Client: The target is an SH3 domain-containing protein from Actinomycetes, possibly just one domain of it: MFVLTCDHQIPNRPPLRVEVDDEVVVEHRTSDWPEFVFVTAYKGSGWVPARHLAIDGNTATVIRPYDTTELAARVGERVERIHNDAQSGWSWCRNDRGEEGWVPNRSLDQLN

The starting nanobody is: EVQLVESGGGLVQAGGSLRLSCVASGITISDRTMAWYRQPPGNERDWVATIIGDQTQYADSVKGRFTVSRDNAKNTLYLQMNSLEPEDTATYYCWDNNSEIWGQGTLVTVSS

Modelled complex:
Amino acid sequence: MFVLTCDHQIPNRPPLRVEVDDEVVVEHRTSDWPEFVFVTAYKGSGWVPARHLAIDGNTATVIRPYDTTELAARVGERVERIHNDAQSGWSWCRNDRGEEGWVPNRSLDQLN
Amino acid sequence: EVQLVESGGGLVQAGGSLRLSCVASGITISDRTMAWYRQPPGNERDWVATIIGDQTQYADSVKGRFTVSRDNAKNTLYLQMNSLEPEDTATYYCWDNNSEIWGQGTLVTVSS
């Protein structure tokens, strides 16, 4: 069981899910998260780990699926960590309402 | 200030048609990437259709029934919805990818 140590606000843009062999356009956007690349597809845009992409110039092919959904949460809220992606520094979490999404590891503290 | 205002929602019987409008201000919609999303009651917001320049793409569930278009002179994006089904019941939102702005939504209710 984990607790939020600060609020996690989610982006205003809709979540994007990409599947293997999807083609995406790579956009140059600055980020605090060096593992991530901003991509645009027909059904949305979002940050995807570079290791999920085969990048060729301004385009990329998806080589591993990714769901960009983030979980909004307030400081003090408790969540279950389902999967820790240590390379990206994010964990896929579930709240007590059954909602799921990514939360930054730096915003989580383990309850012991 | 960028604003998107949807209209044209309402109650319609299954098999019917409805045209939604999204009037933009603060931007010129020509050649922009814009989209329609919908949020069924109690569910997440789902992608419906995207227009990029003159090219369009549709979710499989609406392909052949829905048509996205724009009228540059009226600065208005349209969603023509034909052969409506109860599963199309949702609040429909206009989205501008560049400004990352949503409209306030318009409710469509399809009765059996």

Consultant: Every structure here is computed, and each verdict on binding comes from assessing those modelled interfaces, not from measurement.

Client: What does T50A do? Numbering the nanobody sequentially, Thr50 is in CDR2, and it hydrogen-bonds to the backbone of the target's Tyr42.

Consultant: It makes a poorer predicted binder, with no reliable docking position. Alanine lacks threonine's hydroxyl, so the loss probably reflects that missing hydrogen bond. The starting sequence remains the working design.

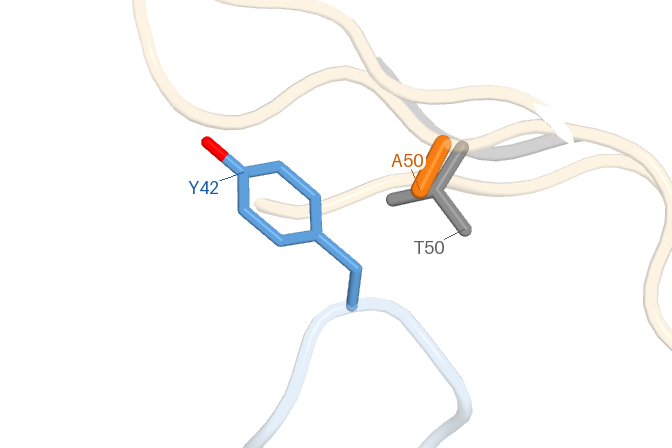
T50A beside the target's Tyr42, with the old side chain gray, the new one orange and target residues blue. Only one of the repeated predictions is pictured each time, with dashes for its possible hydrogen bonds; the text follows the consensus of the predictions, so the two can differ.

Client: What about T33Q with W95Y? Thr33 in CDR1 has no regular contact, while Trp95 in CDR3 rests against the target's Arg13 and Pro14.

Consultant: This variant is a far better predicted binder and becomes the working design. Gln33 hydrogen-bonds to the backbone of the target's Ala41, plausibly because it reaches farther than threonine. Tyr95 keeps both of tryptophan's partners, and the binder's Glu100 now also lies against Arg13. The two mutations arrive together, so neither can claim the gain alone.

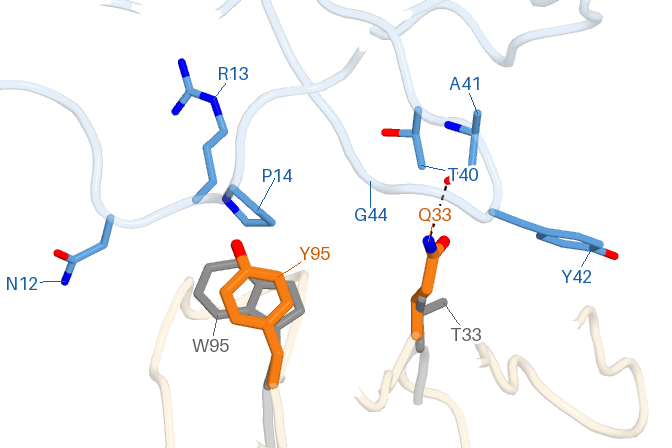
W95Y and T33Q with the target's Arg13, Pro14, Ala41 and nearby residues.

Client: And Q57F? Gln57 in CDR2 leans on the target's Tyr42.

Consultant: The result is a better predicted binder, so Phe57 is carried forward. It meets the same tyrosine, and an aromatic ring probably offers a broader, less polar face than glutamine does. The gain comes despite the loss of a salt bridge between the binder's Glu44 and the target's Arg17.

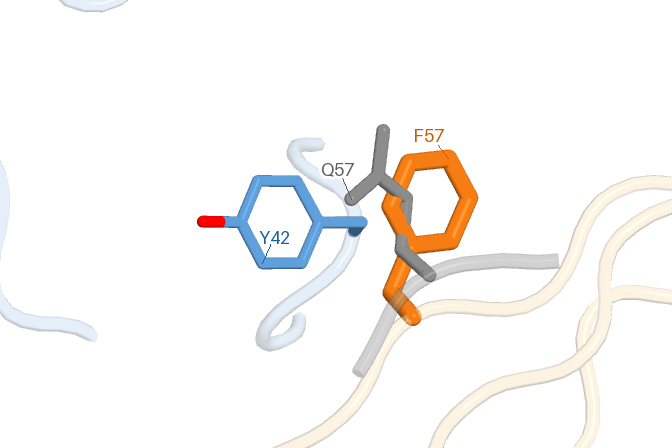
Q57F next to the target's Tyr42.

Client: Suppose Q33I and F57K go in together. Gln33 bonds to the target's Ala41 backbone, and Phe57 sits against its Tyr42.

Consultant: That gives a far poorer predicted binder, and neither is kept. Ile33 has no polar group for the hydrogen bond and only grazes the target's Thr40. Lys57 still reaches Tyr42, but with a flexible, charged chain in place of a ring. Either change could be costly.

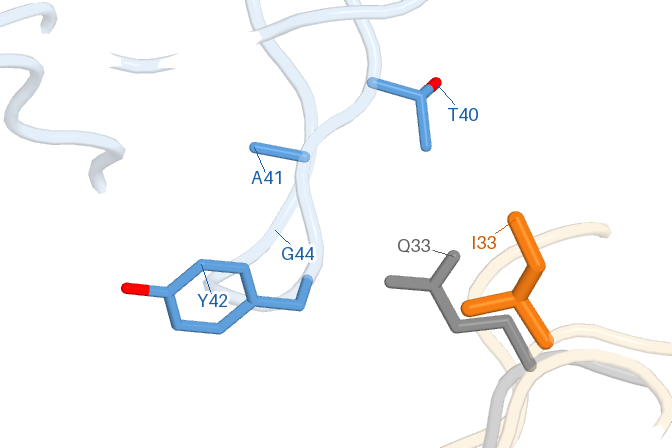
Q33I among the target's Thr40, Ala41, Tyr42 and Gly44.

Client: How does Y95F fare? Tyr95 lies on the target's Arg13 and Pro14.

Consultant: It is a poorer predicted binder, so tyrosine stays. Phe95 touches the same two residues, which leaves the drop unexplained by contacts. Only the hydroxyl differs, so it seems to contribute something, perhaps a more polar ring edge near the arginine.

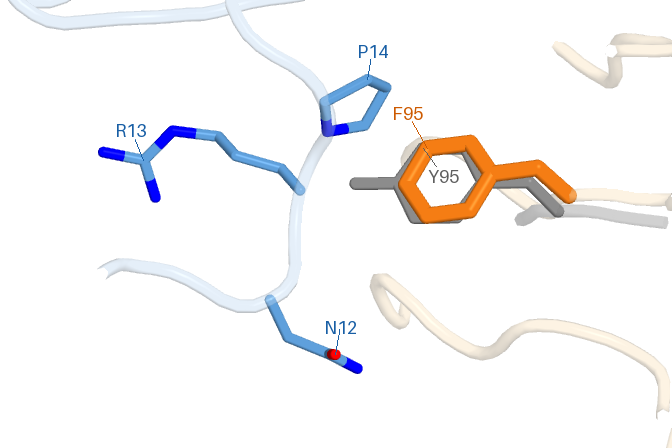
Y95F with the target's Asn12, Arg13 and Pro14.

Client: What happens with F57Y and E100Q? Phe57 contacts the target's Tyr42, and Glu100 in CDR3 lies along its Arg13, forming a salt bridge.

Consultant: The pair yields a far poorer predicted binder and is set aside. The model finds no dependable arrangement for the complex. Glutamine keeps glutamate's shape but lacks the charge that pairs with arginine, which is a likely cause, although the added hydroxyl at 57 may also matter.

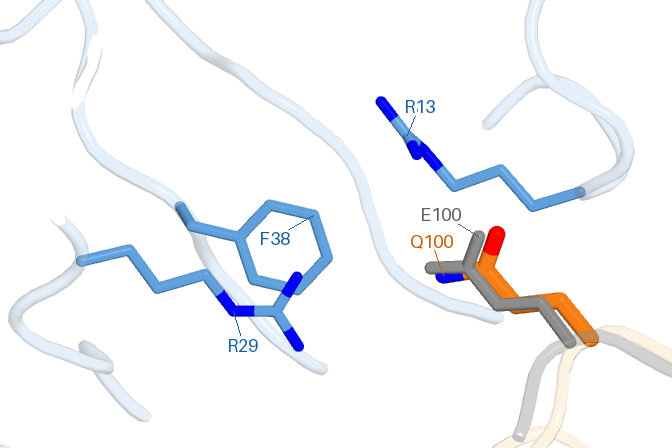
E100Q near the target's Arg13, Arg29 and Phe38.

Client: Take F57K with N97D. Phe57 rests on the target's Tyr42, and Asn97 in CDR3 hydrogen-bonds to its Ser45.

Consultant: This is a far poorer predicted binder than the working design, which stands. Lys57 still touches Tyr42 and Asp97 still bonds to Ser45, so the contacts offer little explanation. Lysine at 57 now appears in two large drops, which casts suspicion on it without clearing the new charge at 97.

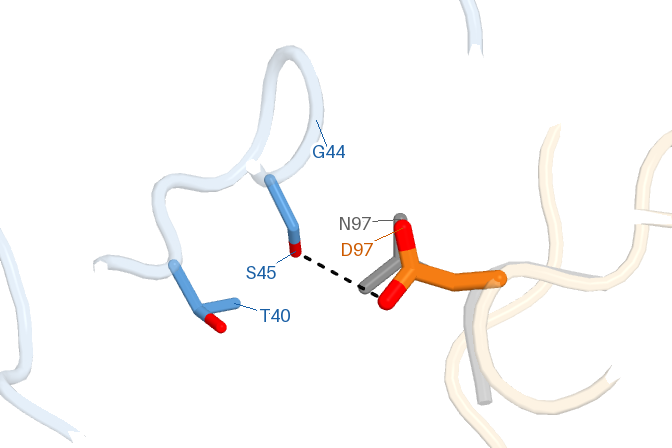
N97D beside the target's Thr40, Gly44 and Ser45.

Client: What of Q33M, T50W, Y95N and E100N? On the target, Gln33 bonds to Ala41, Thr50 both bonds to and presses against Tyr42, Tyr95 covers Arg13 and Pro14, and Glu100 pairs with Arg13.

Consultant: Together they make a far poorer predicted binder, with no trustworthy placement, and all are dropped. Two hydrogen-bonding side chains, an aromatic ring and a negative charge leave their positions at once, so the blame cannot be divided.

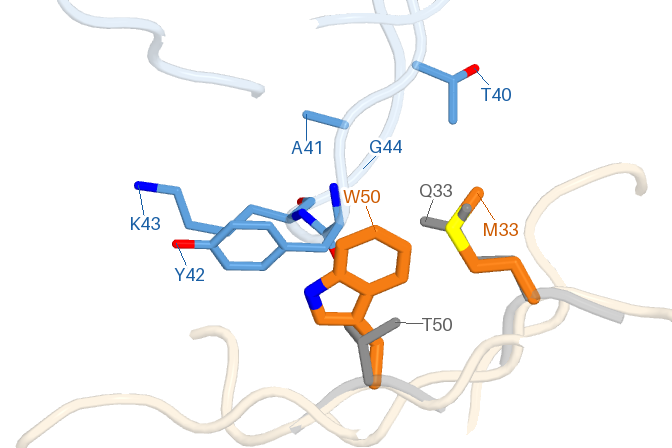
Q33M and T50W near the target's Thr40 through Gly44, with the variant laid onto the earlier design's pose.

Client: How about F57T, Y95W, N97S and E100Q? The old residues meet the target's Tyr42, its Arg13 and Pro14, its Ser45 and its Arg13, respectively.

Consultant: The working design stays, because this variant is a far poorer predicted binder and does not dock convincingly. It gives up the ring at 57 and the charge at 100, shortens residue 97 and restores the bulkier ring at 95. Several contacts probably suffer together.

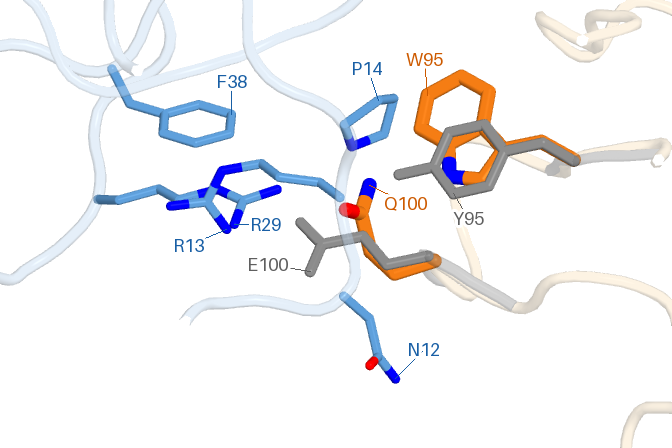
E100Q and Y95W near the target's Arg13, Pro14 and Arg29, with the variant superimposed on the earlier design's pose.

Client: And Q33W, Q55R, F57K and Y95W? Gln55 in CDR2 has no lasting contact. Gln33 bonds to the target's Ala41, Phe57 meets its Tyr42, and Tyr95 its Arg13 and Pro14.

Consultant: A far poorer predicted binder results, with an uncertain binding position, and nothing is retained. All three residues introduced by the earlier gains are replaced, which may be reason enough. The effect of Arg55 cannot be separated out.

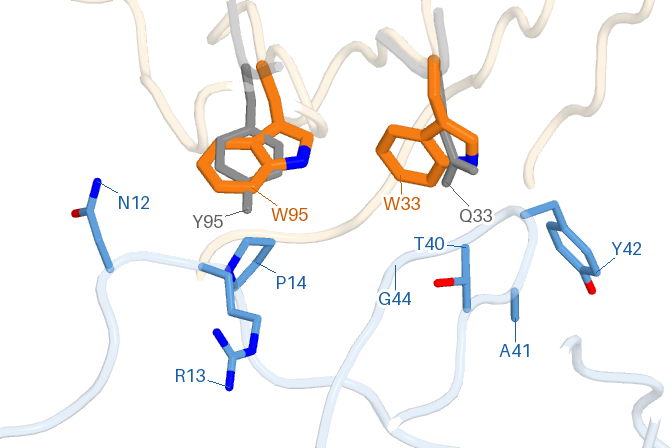
Q33W and Y95W with the target's Arg13, Pro14, Ala41 and their neighbors.

Client: What does T50E do on its own? Thr50 touches the target's Tyr42 and hydrogen-bonds to its backbone.

Consultant: It makes a far poorer predicted binder, so threonine remains. No credible complex emerges. Glutamate is longer and charged and has no hydroxyl to donate a hydrogen bond, so it probably fits badly this close to the target's backbone.

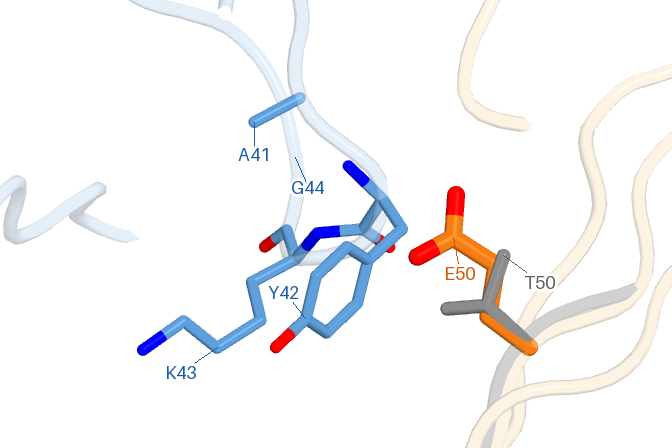
T50E by the target's Ala41 through Gly44, with the variant placed on the earlier design's pose.

Client: Consider R32D, I52W, N98D and S99N. Ile52 in CDR2 lies against the target's Tyr42. Arg32 in CDR1 and Asn98 and Ser99 in CDR3 make no consistent contact.

Consultant: This one is a better predicted binder, and all four mutations enter the working design. Trp52 spreads across the target's Val25, Thr40, Ala41 and Tyr42, and the binder's Asn97 now also nestles against the target's Gly44. The other three new residues still have no regular partner. A broad ring covering more surface is an appealing explanation, but no variant tests I52W alone.

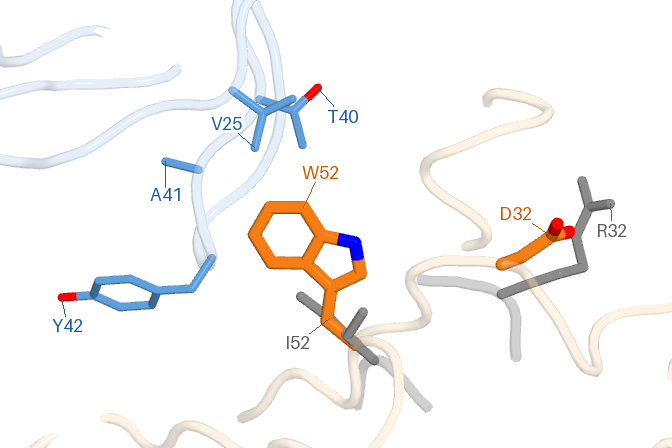
I52W and R32D, shown with the target's Val25, Thr40, Ala41 and Tyr42.

Client: What follows from D32H, W52Y, F57M and Y95W? Asp32 has no regular partner. On the target, Trp52 covers that four-residue patch, Phe57 meets Tyr42, and Tyr95 meets Arg13 and Pro14.

Consultant: The variant is a poorer predicted binder and is not adopted. Tyr52 makes no stable contact, nor does His32, while Met57 and Trp95 keep their predecessors' partners. The binder's Gln55 picks up Tyr42, but its Asn97 loses Gly44. Uncovering the patch at 52 plausibly contributes, though the other mutations may too.

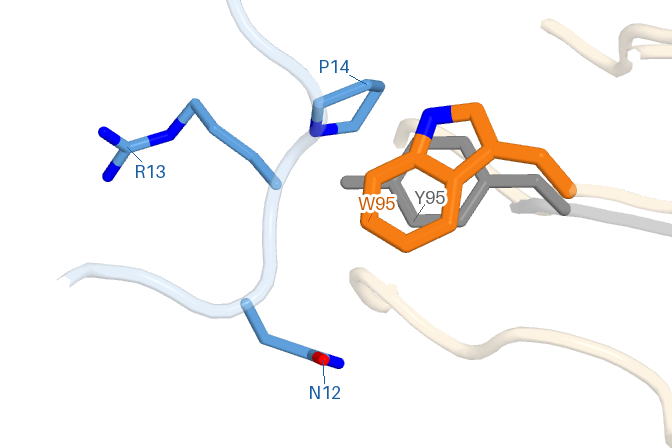
Y95W against the target's Asn12, Arg13 and Pro14.

Client: And T50F, where Thr50 holds the target's Tyr42 through both a backbone hydrogen bond and close contact?

Consultant: Phenylalanine there gives a far poorer predicted binder, with no secure placement, and is discarded. The ring cannot make that hydrogen bond and probably crowds the site. With alanine and glutamate also losing ground, this position seems to need both a small size and a hydroxyl.

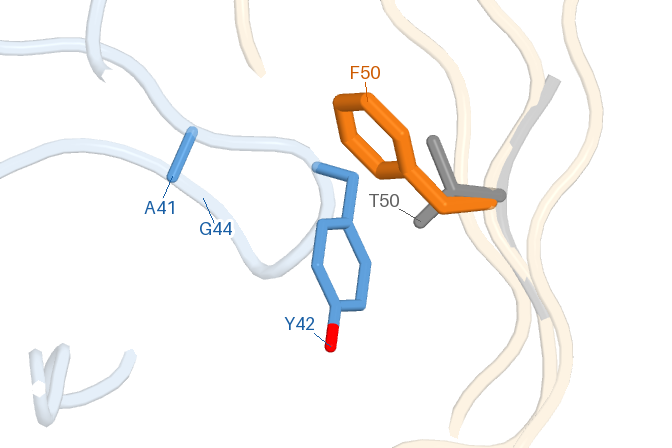
T50F near the target's Ala41, Tyr42 and Gly44, with the variant overlaid on the earlier design's pose.

Client: What about Q33T, T50W, Y95W and N97Q? On the target, Gln33 bonds to Ala41, Thr50 holds Tyr42, Tyr95 lies on Arg13 and Pro14, and Asn97 touches Gly44 and bonds to Ser45.

Consultant: They produce a far poorer predicted binder that the model cannot position reliably, so the working design is unchanged. The mutations at 33 and 95 reverse an earlier large gain, and tryptophan at 50 probably crowds the site as phenylalanine seems to. Little can be inferred about Gln97.

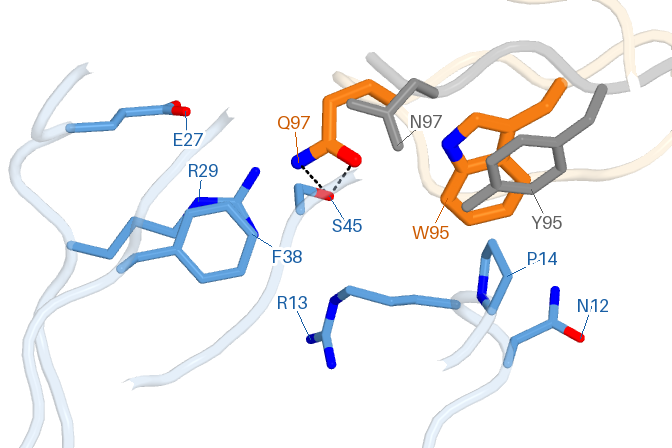
N97Q and Y95W with target residues including Arg13, Pro14 and Ser45.

Client: How do D32R, Q55I, F57M and Y95W fare? Asp32 and Gln55 lack regular contacts, Phe57 rests on the target's Tyr42, and Tyr95 on its Arg13 and Pro14.

Consultant: This variant is a far poorer predicted binder, without a convincing complex, and is left behind. Met57 and Trp95 also appear together in a variant that still docks and drops less. Arg32 or Ile55 may therefore add to the cost, but no contacts are available to show how.

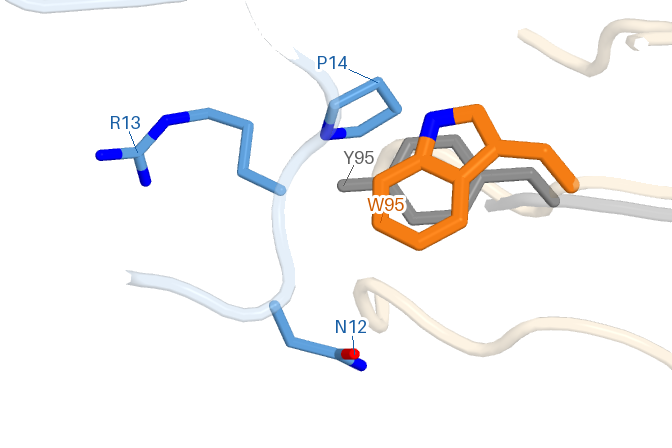
Y95W alongside the target's Asn12, Arg13 and Pro14.

Client: Which design comes out best overall?

Consultant: The working design carrying R32D, T33Q, I52W, Q57F, W95Y, N98D and S99N. It is a far better predicted binder than the start, and its interface is modelled with confidence. Its sequence is: EVQLVESGGGLVQAGGSLRLSCVASGITISDDQMAWYRQPPGNERDWVATIWGDQTFYADSVKGRFTVSRDNAKNTLYLQMNSLEPEDTATYYCYDNDNEIWGQGTLVTVSS

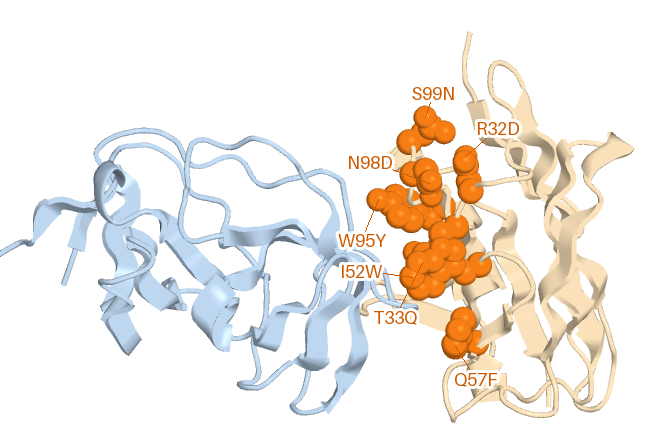
The whole final complex, with the target pale blue, the binder pale orange and side chains that differ from the start as orange spheres.

Client: So what does this target want from a binder?

Consultant: The predictions favor gripping two areas. Around the target's Thr40 to Ser45, they favor aromatic cover of Tyr42 plus hydrogen bonds. The binder's Phe57 and Trp52 supply the cover, while Thr50 bonds to the Tyr42 backbone, Gln33 to the Ala41 backbone and Asn97 to Ser45.

Around the target's Asn12 to Pro14, they favor tyrosine at binder position 95 and a negative charge at 100, where glutamate pairs with the target's Arg13 and Arg29. The framework's Tyr37, Trp47 and Trp102 also contact these two areas, though no variant tests them.

Single mutations support Thr50, Phe57 and Tyr95 most directly, while the other preferences rest on combinations. The predictions argue against replacing Thr50 or removing Tyr95's hydroxyl and, less certainly, against putting lysine at 57, shrinking Trp52 or neutralizing Glu100.